# Nanobody mutations against a Chloroflexota DUF4177 protein

This site asks a binder to cover hydrophobic side chains set among acids and bases, mostly on helices, without stranding a charge or forcing like charges together. The target was a DUF4177 domain-containing protein from Chloroflexota, and the binder was a nanobody. All structures and binding outcomes here came from computation, not measurement.

Target sequence: MKKYEYDITSYSIEQVVAVREKLGYDGTREEPVLFCTEKGACFFDNLPNANTKAIQHILNQRGAEGWKLVSVNFRTDEMVCFWMREAQGS

Starting nanobody: EVQLVESGGGLVQPGGSLRLSCTASGMIYDILIMGWYRQAPGNQRELAATIYSSGRTKYADSVKGRFTISRDKNTVYLQMNSLKPEDTAVYYCHLLDLLPSGRFAKYWGQGTQVTVSS

A model of the two together, with the target as the first chain:
Amino acid sequence: MKKYEYDITSYSIEQVVAVREKLGYDGTREEPVLFCTEKGACFFDNLPNANTKAIQHILNQRGAEGWKLVSVNFRTDEMVCFWMREAQGS
Amino acid sequence: EVQLVESGGGLVQPGGSLRLSCTASGMIYDILIMGWYRQAPGNQRELAATIYSSGRTKYADSVKGRFTISRDKNTVYLQMNSLKPEDTAVYYCHLLDLLPSGRFAKYWGQGTQVTVSS
């Protein structure tokens, strides 16, 4: 019988920008990671950009640890990710 | 355990200068940001200056042109020139670390008092 474990992470705009800077993507233009309204509605940018590549880097680090992304919840200035993976056992 | 140790605060006259430093020690994996925040009595803590791993810097409008942030490895500096009474605050060192697990860790120093008064 397979068992699962879960994790929750959150990412602010500042953290995504910091990863973007680490990766050397163009930081001369500040582009939103996601378009979020003041009322909390957020929309993905359909085109790859420096911020999306930073998000991809973060997600790939989680994937390398065996985590699968189950759900994403967007708030005014953060992205909350819900993860699962098969529980490590004997 | 990660520790941030600040130094360089004190009492200075208007127009004077101070240099803050902050050294990070402990298990640090990948420093993405080091920076300085400040909090005056009765106010919320605000960003003063930040430096990214790329070397790019960002300043609050209120300190731009007067403060200079720099970094050497695990030590961050804040050169504060042309100090004004409005700069009086507790200055906190801040560090953002990216862990191998893909999580972030945020660290804060204990704060160092800067007082600008005649």

Numbering is sequential along each chain and follows no antibody scheme. All mutations were in the nanobody. Each candidate was built on and compared with the template, meaning the best design up to that point.

## Gly102→Asp and Arg103→Tyr

In CDR3, Gly102 grazed target Tyr11, Ile58, Gln61 and Arg62. Arg103 formed a salt bridge with target Asp7, hydrogen-bonded to the Ile8 backbone and lay against Thr9, near the like charge of Arg62. Under these mutations, the predicted interface became weaker.

Asp102 met target Gln61 but sat near Glu65, and Tyr103 only brushed Arg62. Nanobody Leu98, Ser101 and Phe104 also lost contacts. Repulsion between the acids may have unsettled the loop.

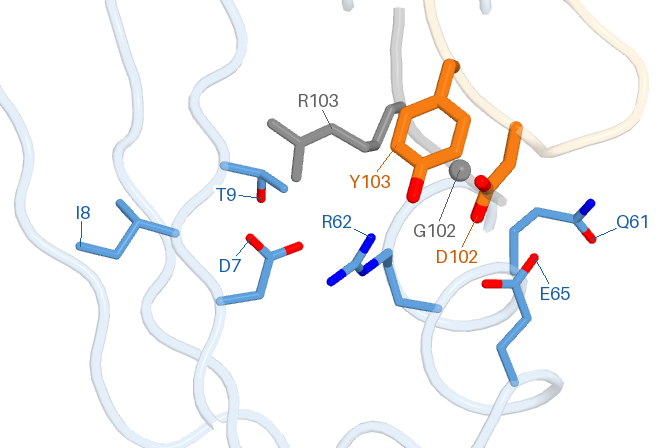
Gly102→Asp and Arg103→Tyr near target Asp7, Gln61, Arg62 and Glu65, with old side chains gray, new ones orange and target residues blue. Here and below, any dashes link polar atoms that lie close in one sampled model; some don't hold up in repeat predictions, and the text doesn't count them.

## Arg56→Ile and Phe104→His

Arg56 in CDR2 formed a salt bridge with target Glu21, close to Arg20. Phe104 in CDR3 rested against target Tyr11, Gln15, Val19 and Ile58. Incorporating the pair sharply reduced predicted affinity.

The complex could not be modelled reliably. A more polar ring plausibly suited that largely hydrophobic patch poorly, though the arginine's charge was removed too.

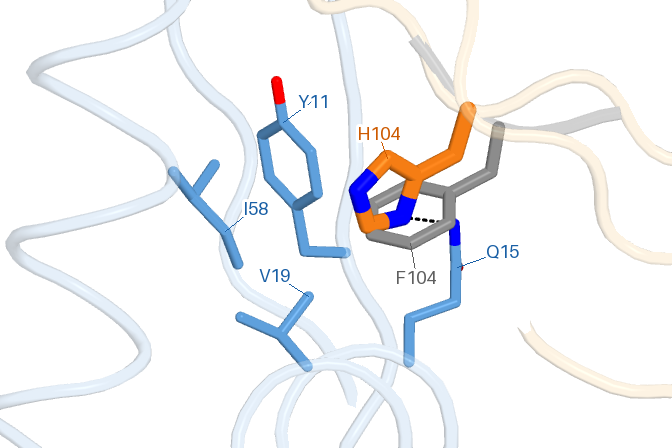
Phe104→His beside target Tyr11, Gln15, Val19 and Ile58.

## Lys106→Arg

Lys106 in CDR3 made only glancing contact with target Gln15. With arginine there, the candidate ranked above the template as a predicted binder and replaced it.

Arg106 formed a salt bridge with target Glu14. Since the charge was unchanged, the gain probably came from the reach and hydrogen-bonding geometry of the guanidinium group.

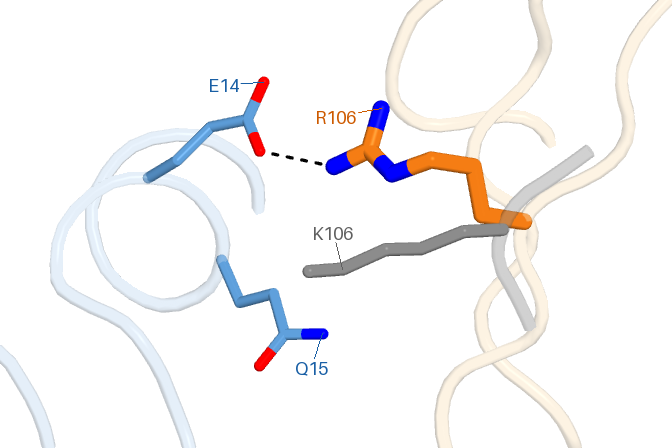
Lys106→Arg beside target Glu14 and Gln15.

## Asp30→Ser and Leu98→Thr

Asp30 in CDR1 formed a salt bridge with target Lys22, and Leu98 in CDR3 leaned on target Gln61. The mutations made predicted binding much weaker.

Ser30 offered Lys22 only a hydrogen bond, and Thr98 hardly reached Gln61. Lost charge pairing, lost hydrophobic bulk or both could have been responsible.

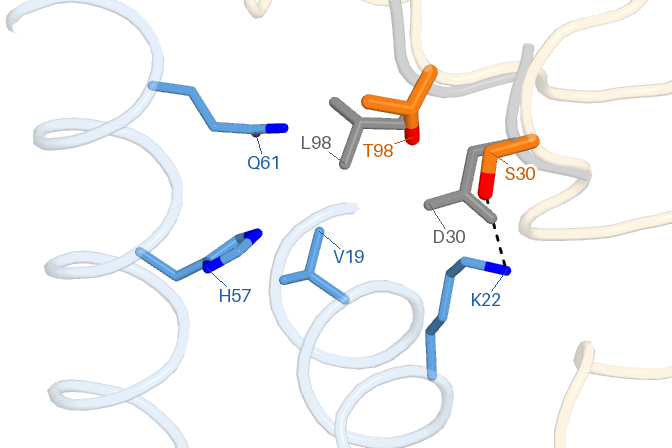
Asp30→Ser and Leu98→Thr near target Val19, Lys22, His57 and Gln61.

## Ser54→Gly and Arg56→Ser

Both CDR2 residues held target Glu21, Ser54 by a hydrogen bond and Arg56 by a salt bridge. With the template as baseline, this pair lowered predicted affinity.

Ser56 hydrogen-bonded to Glu21, but Gly54 scarcely touched it. The shorter side chains probably left the carboxylate less well served.

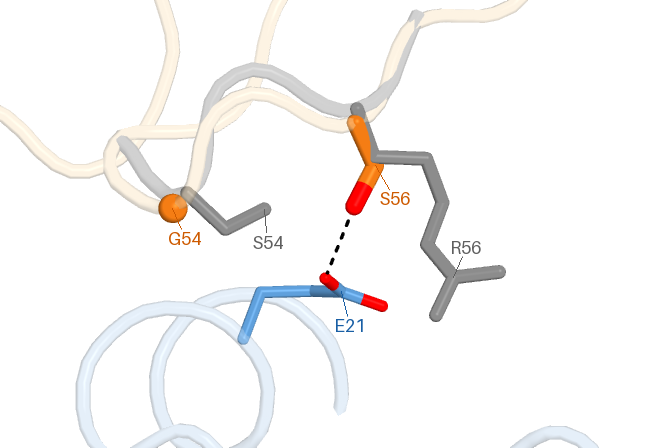
Ser54→Gly and Arg56→Ser around target Glu21.

## Ser54→Arg and Phe104→Leu

Ser54 hydrogen-bonded to target Glu21, while Phe104 covered the patch around target Tyr11 and Val19. Under these mutations, the modelled interface weakened.

Arg54 lay along target Glu21, Lys22 and Gly24 without forming a salt bridge. Leu104 kept Tyr11 and Gln15 but lost Val19 and Ile58. A new hydrogen bond from the nanobody's Gly102 backbone to Tyr11 apparently did not compensate.

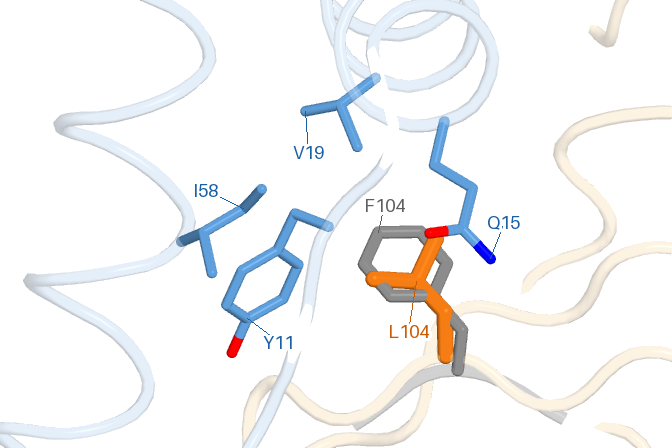
Phe104→Leu beside target Tyr11, Gln15, Val19 and Ile58.

## Leu96→Phe and Leu98→Ser

These CDR3 leucines contacted target Gln15 and Gln61, respectively. Incorporating both mutations greatly reduced predicted affinity.

Phe96 still met Gln15, but Ser98 largely withdrew from Gln61. Nanobody Leu32 lost target Val19, although the Gly102 backbone gained a hydrogen bond to target Tyr11. A small polar residue at 98 had again accompanied a large drop, suggesting that leucine's bulk mattered, though neither candidate isolated it.

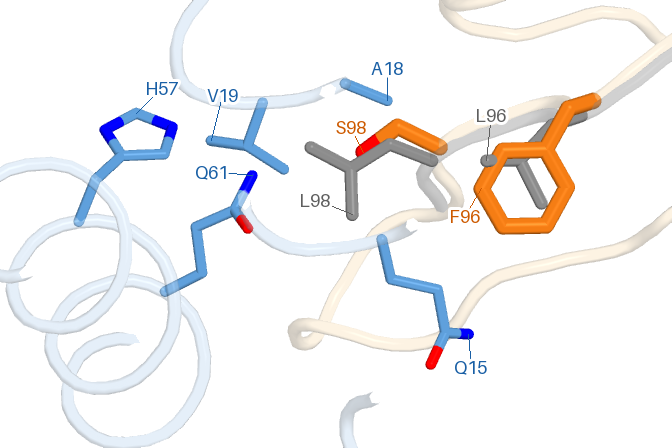
Leu96→Phe and Leu98→Ser near target Gln15, Val19 and Gln61.

## Arg56→Asn and Arg103→Tyr

Arg56 paired with target Glu21. Arg103 paired with target Asp7 and touched Thr9, close to Arg62. With both replaced, the candidate ranked alongside the template in predicted binding, and the template was kept.

Asn56 hydrogen-bonded to Glu21, while Tyr103 hydrogen-bonded to Asp7 and retained Thr9. Neutral partners seemed able to substitute for the salt bridges, perhaps helped by relief of repulsion from target Arg62. This also cast suspicion on Asp102 in the first candidate.

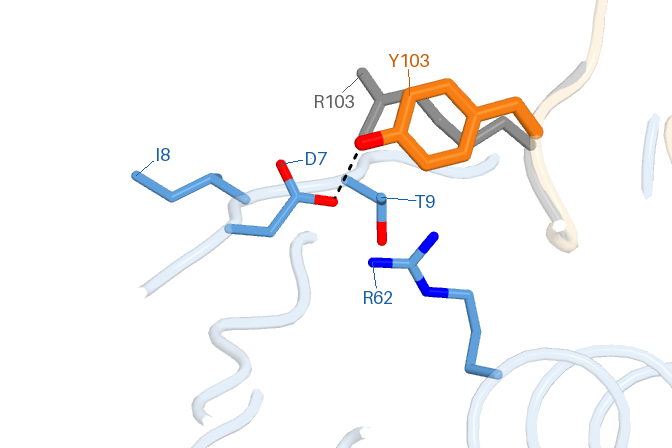
Arg103→Tyr beside target Asp7, Ile8, Thr9 and Arg62.

## Leu32→Arg and Ser54→Asn

Leu32 in CDR1 nestled against target Ala18, Val19 and Lys22, and Ser54 hydrogen-bonded to target Glu21. The mutations made predicted binding far weaker.

No dependable binding arrangement emerged. Arginine would have brought charge onto a nonpolar spot beside a lysine, a plausible cause, although Asn54 may have contributed.

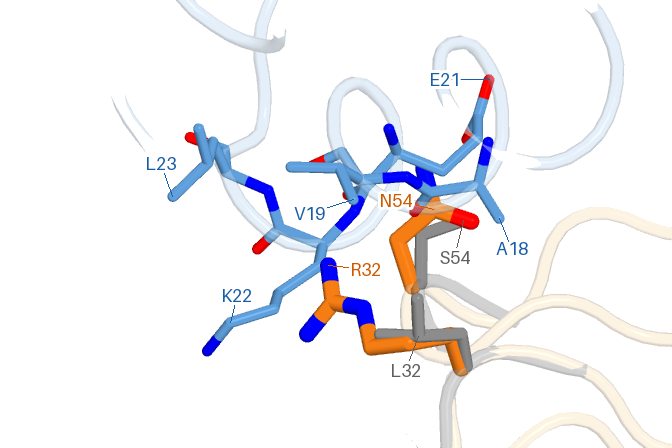
Leu32→Arg and Ser54→Asn, laid onto the earlier design's pose, near target Ala18, Val19, Glu21 and Lys22.

## Ser101→Tyr and Phe104→Tyr

In CDR3, Ser101 made a backbone hydrogen bond to target Arg62, and Phe104 occupied the patch by target Val19 and Ile58. Relative to the template, the tyrosines lowered predicted affinity steeply.

The binder's placement was uncertain, so contacts offered no explanation. Bulk at 101 or a buried hydroxyl at 104 might have been at fault.

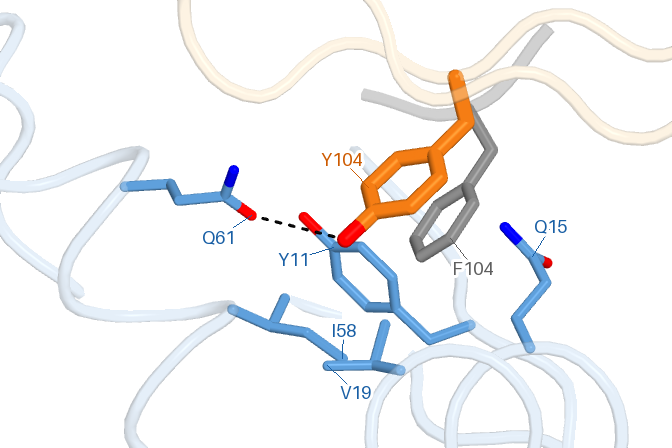
Phe104→Tyr beside target Tyr11, Gln15, Val19, Ile58 and Gln61.

## Arg56→Pro and Phe104→His

Arg56 bridged to target Glu21, and Phe104 lay against target Tyr11, Gln15, Val19 and Ile58. Under this pair, the predicted interface became much weaker.

Again no reliable complex was obtained. His104 was common to this and the Ile56 candidate, but both also put a nonpolar residue at 56, so the cause remained open.

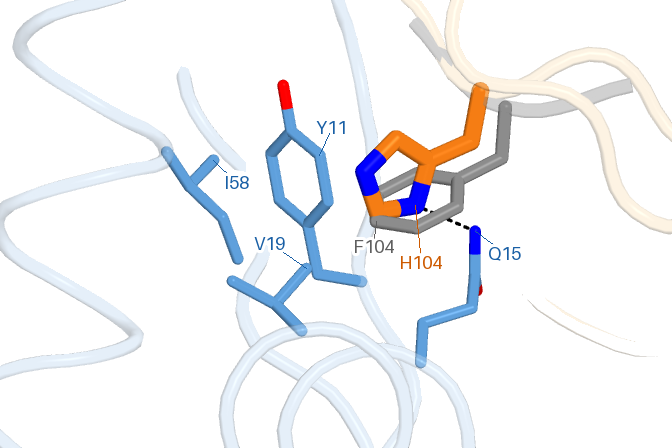
Phe104→His among target Tyr11, Gln15, Val19 and Ile58.

## Asp30→Glu

Asp30 lay against target Lys22 and formed a salt bridge with it. Incorporating glutamate reduced predicted affinity.

Glu30 still touched Lys22, but the salt bridge was gone. In this template, the extra methylene apparently put the carboxylate out of position.

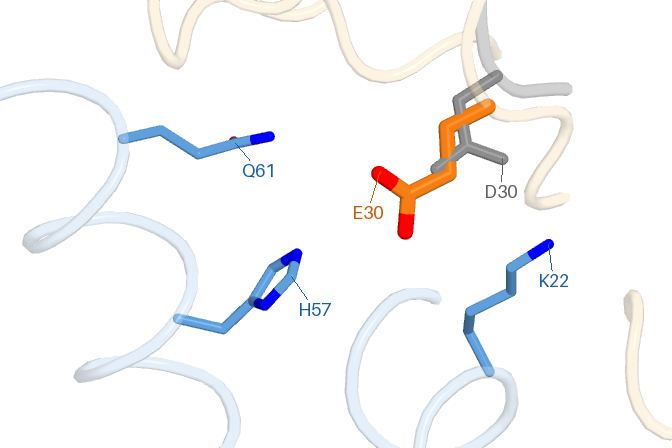
Asp30→Glu with target Lys22, His57 and Gln61.

## Leu32→Glu and Arg56→Tyr

Leu32 covered target Ala18, Val19 and Lys22, while Arg56 paired with target Glu21. With these mutations, the candidate ranked far below the template as a predicted binder.

It could not be placed with confidence. Either charge at 32 had now accompanied a large loss, consistent with a need for hydrophobic contact, though both came with a second mutation.

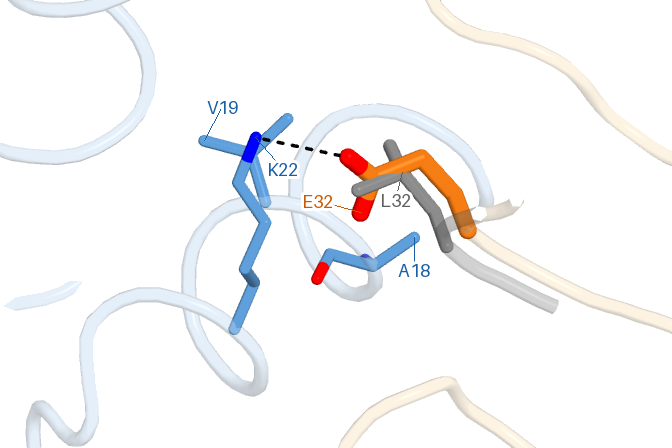
Leu32→Glu beside target Ala18, Val19 and Lys22.

## Leu99→Lys and Gly102→Tyr

In CDR3, Leu99 made a backbone hydrogen bond to target Gln61, and Gly102 only skimmed target Tyr11, Ile58, Gln61 and Arg62. The mutations made predicted binding stronger, and this candidate became the template.

Tyr102 settled against target Val19, His57, Ile58 and Gln61 and hydrogen-bonded to His57. Lys99 had no persistent target contact. Nanobody Ser101 gained hydrogen bonds to target Arg62 and Glu65, and Leu98 moved from target Gln61 to Lys22. Asp30 kept its salt bridge but lost close packing with Lys22, and Leu32 left Val19. Filling the space beside glycine was the likeliest benefit, though Lys99 may have helped reshape the loop.

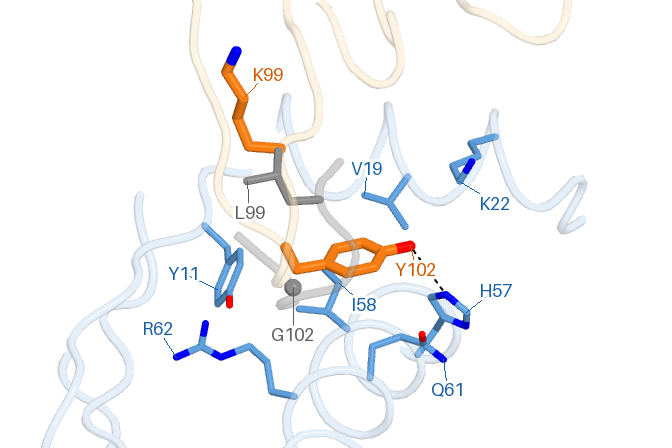
Leu99→Lys and Gly102→Tyr near target Val19, His57, Ile58 and Gln61.

## Asp30→Glu and Tyr102→Met

Asp30 bridged to target Lys22, and Tyr102 contacted target Val19, His57, Ile58 and Gln61. With the template as baseline, this pair raised predicted affinity, and both mutations were carried forward.

Glu30 now lay against Lys22 and formed the salt bridge as well. Met102 fitted among target Tyr11, Ile58, Gln61 and Arg62, with a backbone hydrogen bond to Tyr11. Flexible methionine may have suited the space better, and the altered CDR3 may have let glutamate pair where it previously had not. Their contributions could not be separated.

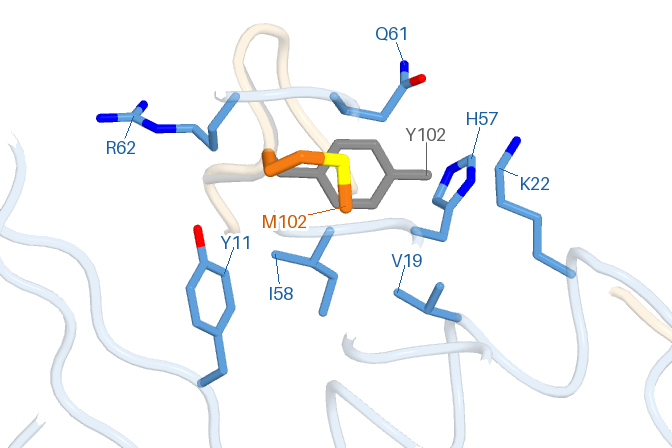
Tyr102→Met among target Tyr11, Ile58, Gln61 and Arg62.

## Ser101→Arg

Ser101 hydrogen-bonded to target Arg62 and Glu65. Under the mutation to arginine, the predicted interface became weaker.

Arg101 touched Glu65 without a salt bridge, and the hydrogen bonds disappeared. Nanobody Met102 lost its Tyr11 hydrogen bond and Arg62 contact, and Leu96 lost target Gln15. The small serine probably helped seat the whole loop.

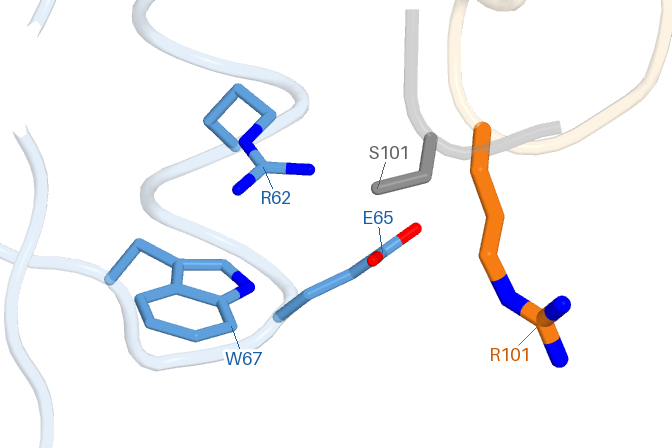
Ser101→Arg beside target Arg62, Glu65 and Trp67.

## Glu30→Pro and Phe104→Trp

Glu30 paired with target Lys22, and Phe104 rested on target Tyr11, Gln15 and Val19. Incorporating these mutations reduced predicted affinity heavily.

Pro30 made no lasting contact, and nanobody Leu98 also lost Lys22. Trp104 kept the old ring's partners and added target Ala18. Releasing Lys22 may have outweighed that addition, or the larger ring may have fitted poorly.

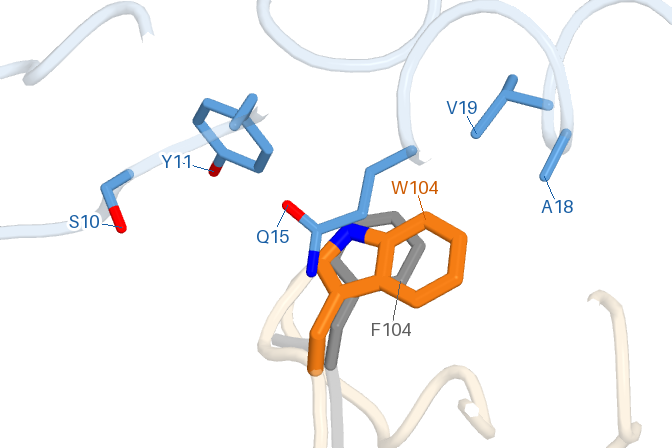
Phe104→Trp beside target Tyr11, Gln15, Ala18 and Val19.

## Ile33→Pro and Arg103→Lys

Ile33 in CDR1 sat against target Glu14 and Ala18, and Arg103 bridged to target Asp7. With these mutations, the candidate ranked far below the template in predicted binding.

The model gave no trustworthy complex. Since lysine preserved the charge at 103, distortion of CDR1 by proline seemed the likelier cause.

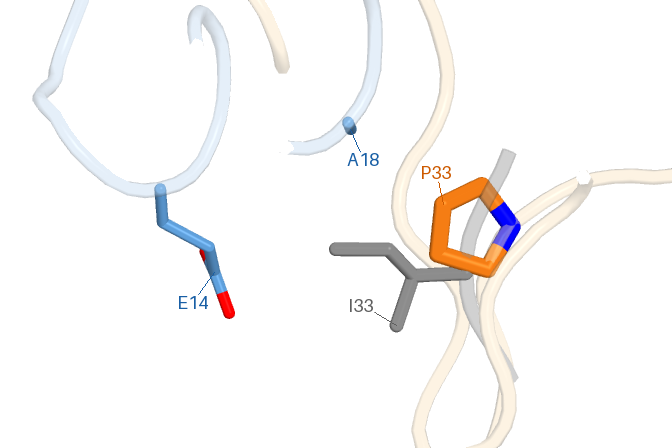
Ile33→Pro, laid onto the earlier design's pose, beside target Glu14 and Ala18.

## Arg56→Asp and Arg103→Gln

Arg56 now bridged to target Glu21 and Asp26 and touched Thr28, while Arg103 paired with target Asp7. The mutations made predicted binding weaker.

Asp56 placed a negative charge against Glu21, and Gln103 merely grazed target Arg62. Nanobody Met102 lost its hydrogen bond to target Tyr11. Unlike the earlier asparagine and tyrosine, these residues gave the target's acids no hydrogen bonds, which probably explained the difference.

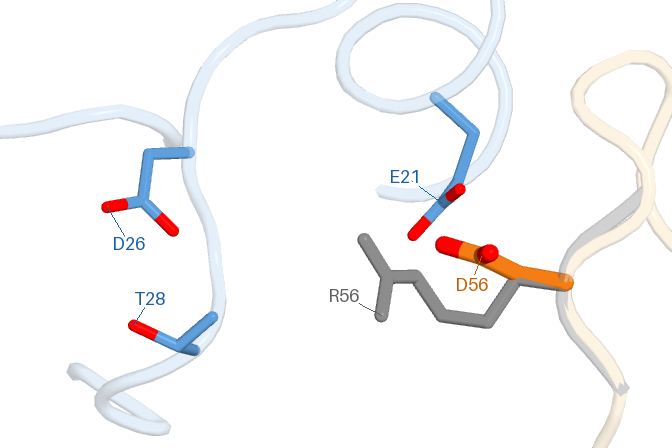
Arg56→Asp beside target Glu21, Asp26 and Thr28.

## The resulting design

The best design carried Asp30→Glu, Leu99→Lys, Gly102→Met and Lys106→Arg. It ranked far above the start in predicted binding, and its interface was modelled with confidence.

Final nanobody: EVQLVESGGGLVQPGGSLRLSCTASGMIYEILIMGWYRQAPGNQRELAATIYSSGRTKYADSVKGRFTISRDKNTVYLQMNSLKPEDTAVYYCHLLDLKPSMRFARYWGQGTQVTVSS

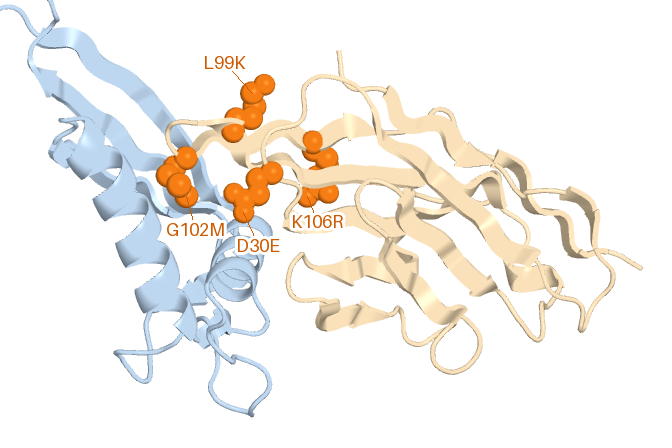
The final complex, with the target pale blue, the binder pale orange and side chains that differ from the start as orange spheres.

## What the target wants

The predictions favored hydrophobic cover for the target's helices: nanobody Leu32 and Ile33 around target Ala18, Leu96 at Gln15, Leu98 at Lys22, and Phe104 over Tyr11 and Val19. Nanobody Tyr52, never varied, covered target Val17, Ala18 and Glu21. Position 102 appeared to want a large uncharged side chain, such as methionine or tyrosine, against target Ile58 and Gln61.

Around these, the models favored well-placed polar partners: Arg106 for target Glu14, Ser101 for Arg62 and Glu65, Ser54 for Glu21, and an acid at 30 for Lys22, its best length apparently depending on CDR3. Arg56 and Arg103 served target acids, although asparagine and tyrosine together did about as well in an earlier template.

The predictions disfavored charge at 32, acids at 56 or 102, small polar residues at 98, bulk at 101, proline in the binding loops and every tested replacement of Phe104. Most of these cautions came from paired mutations, so they remain inferences.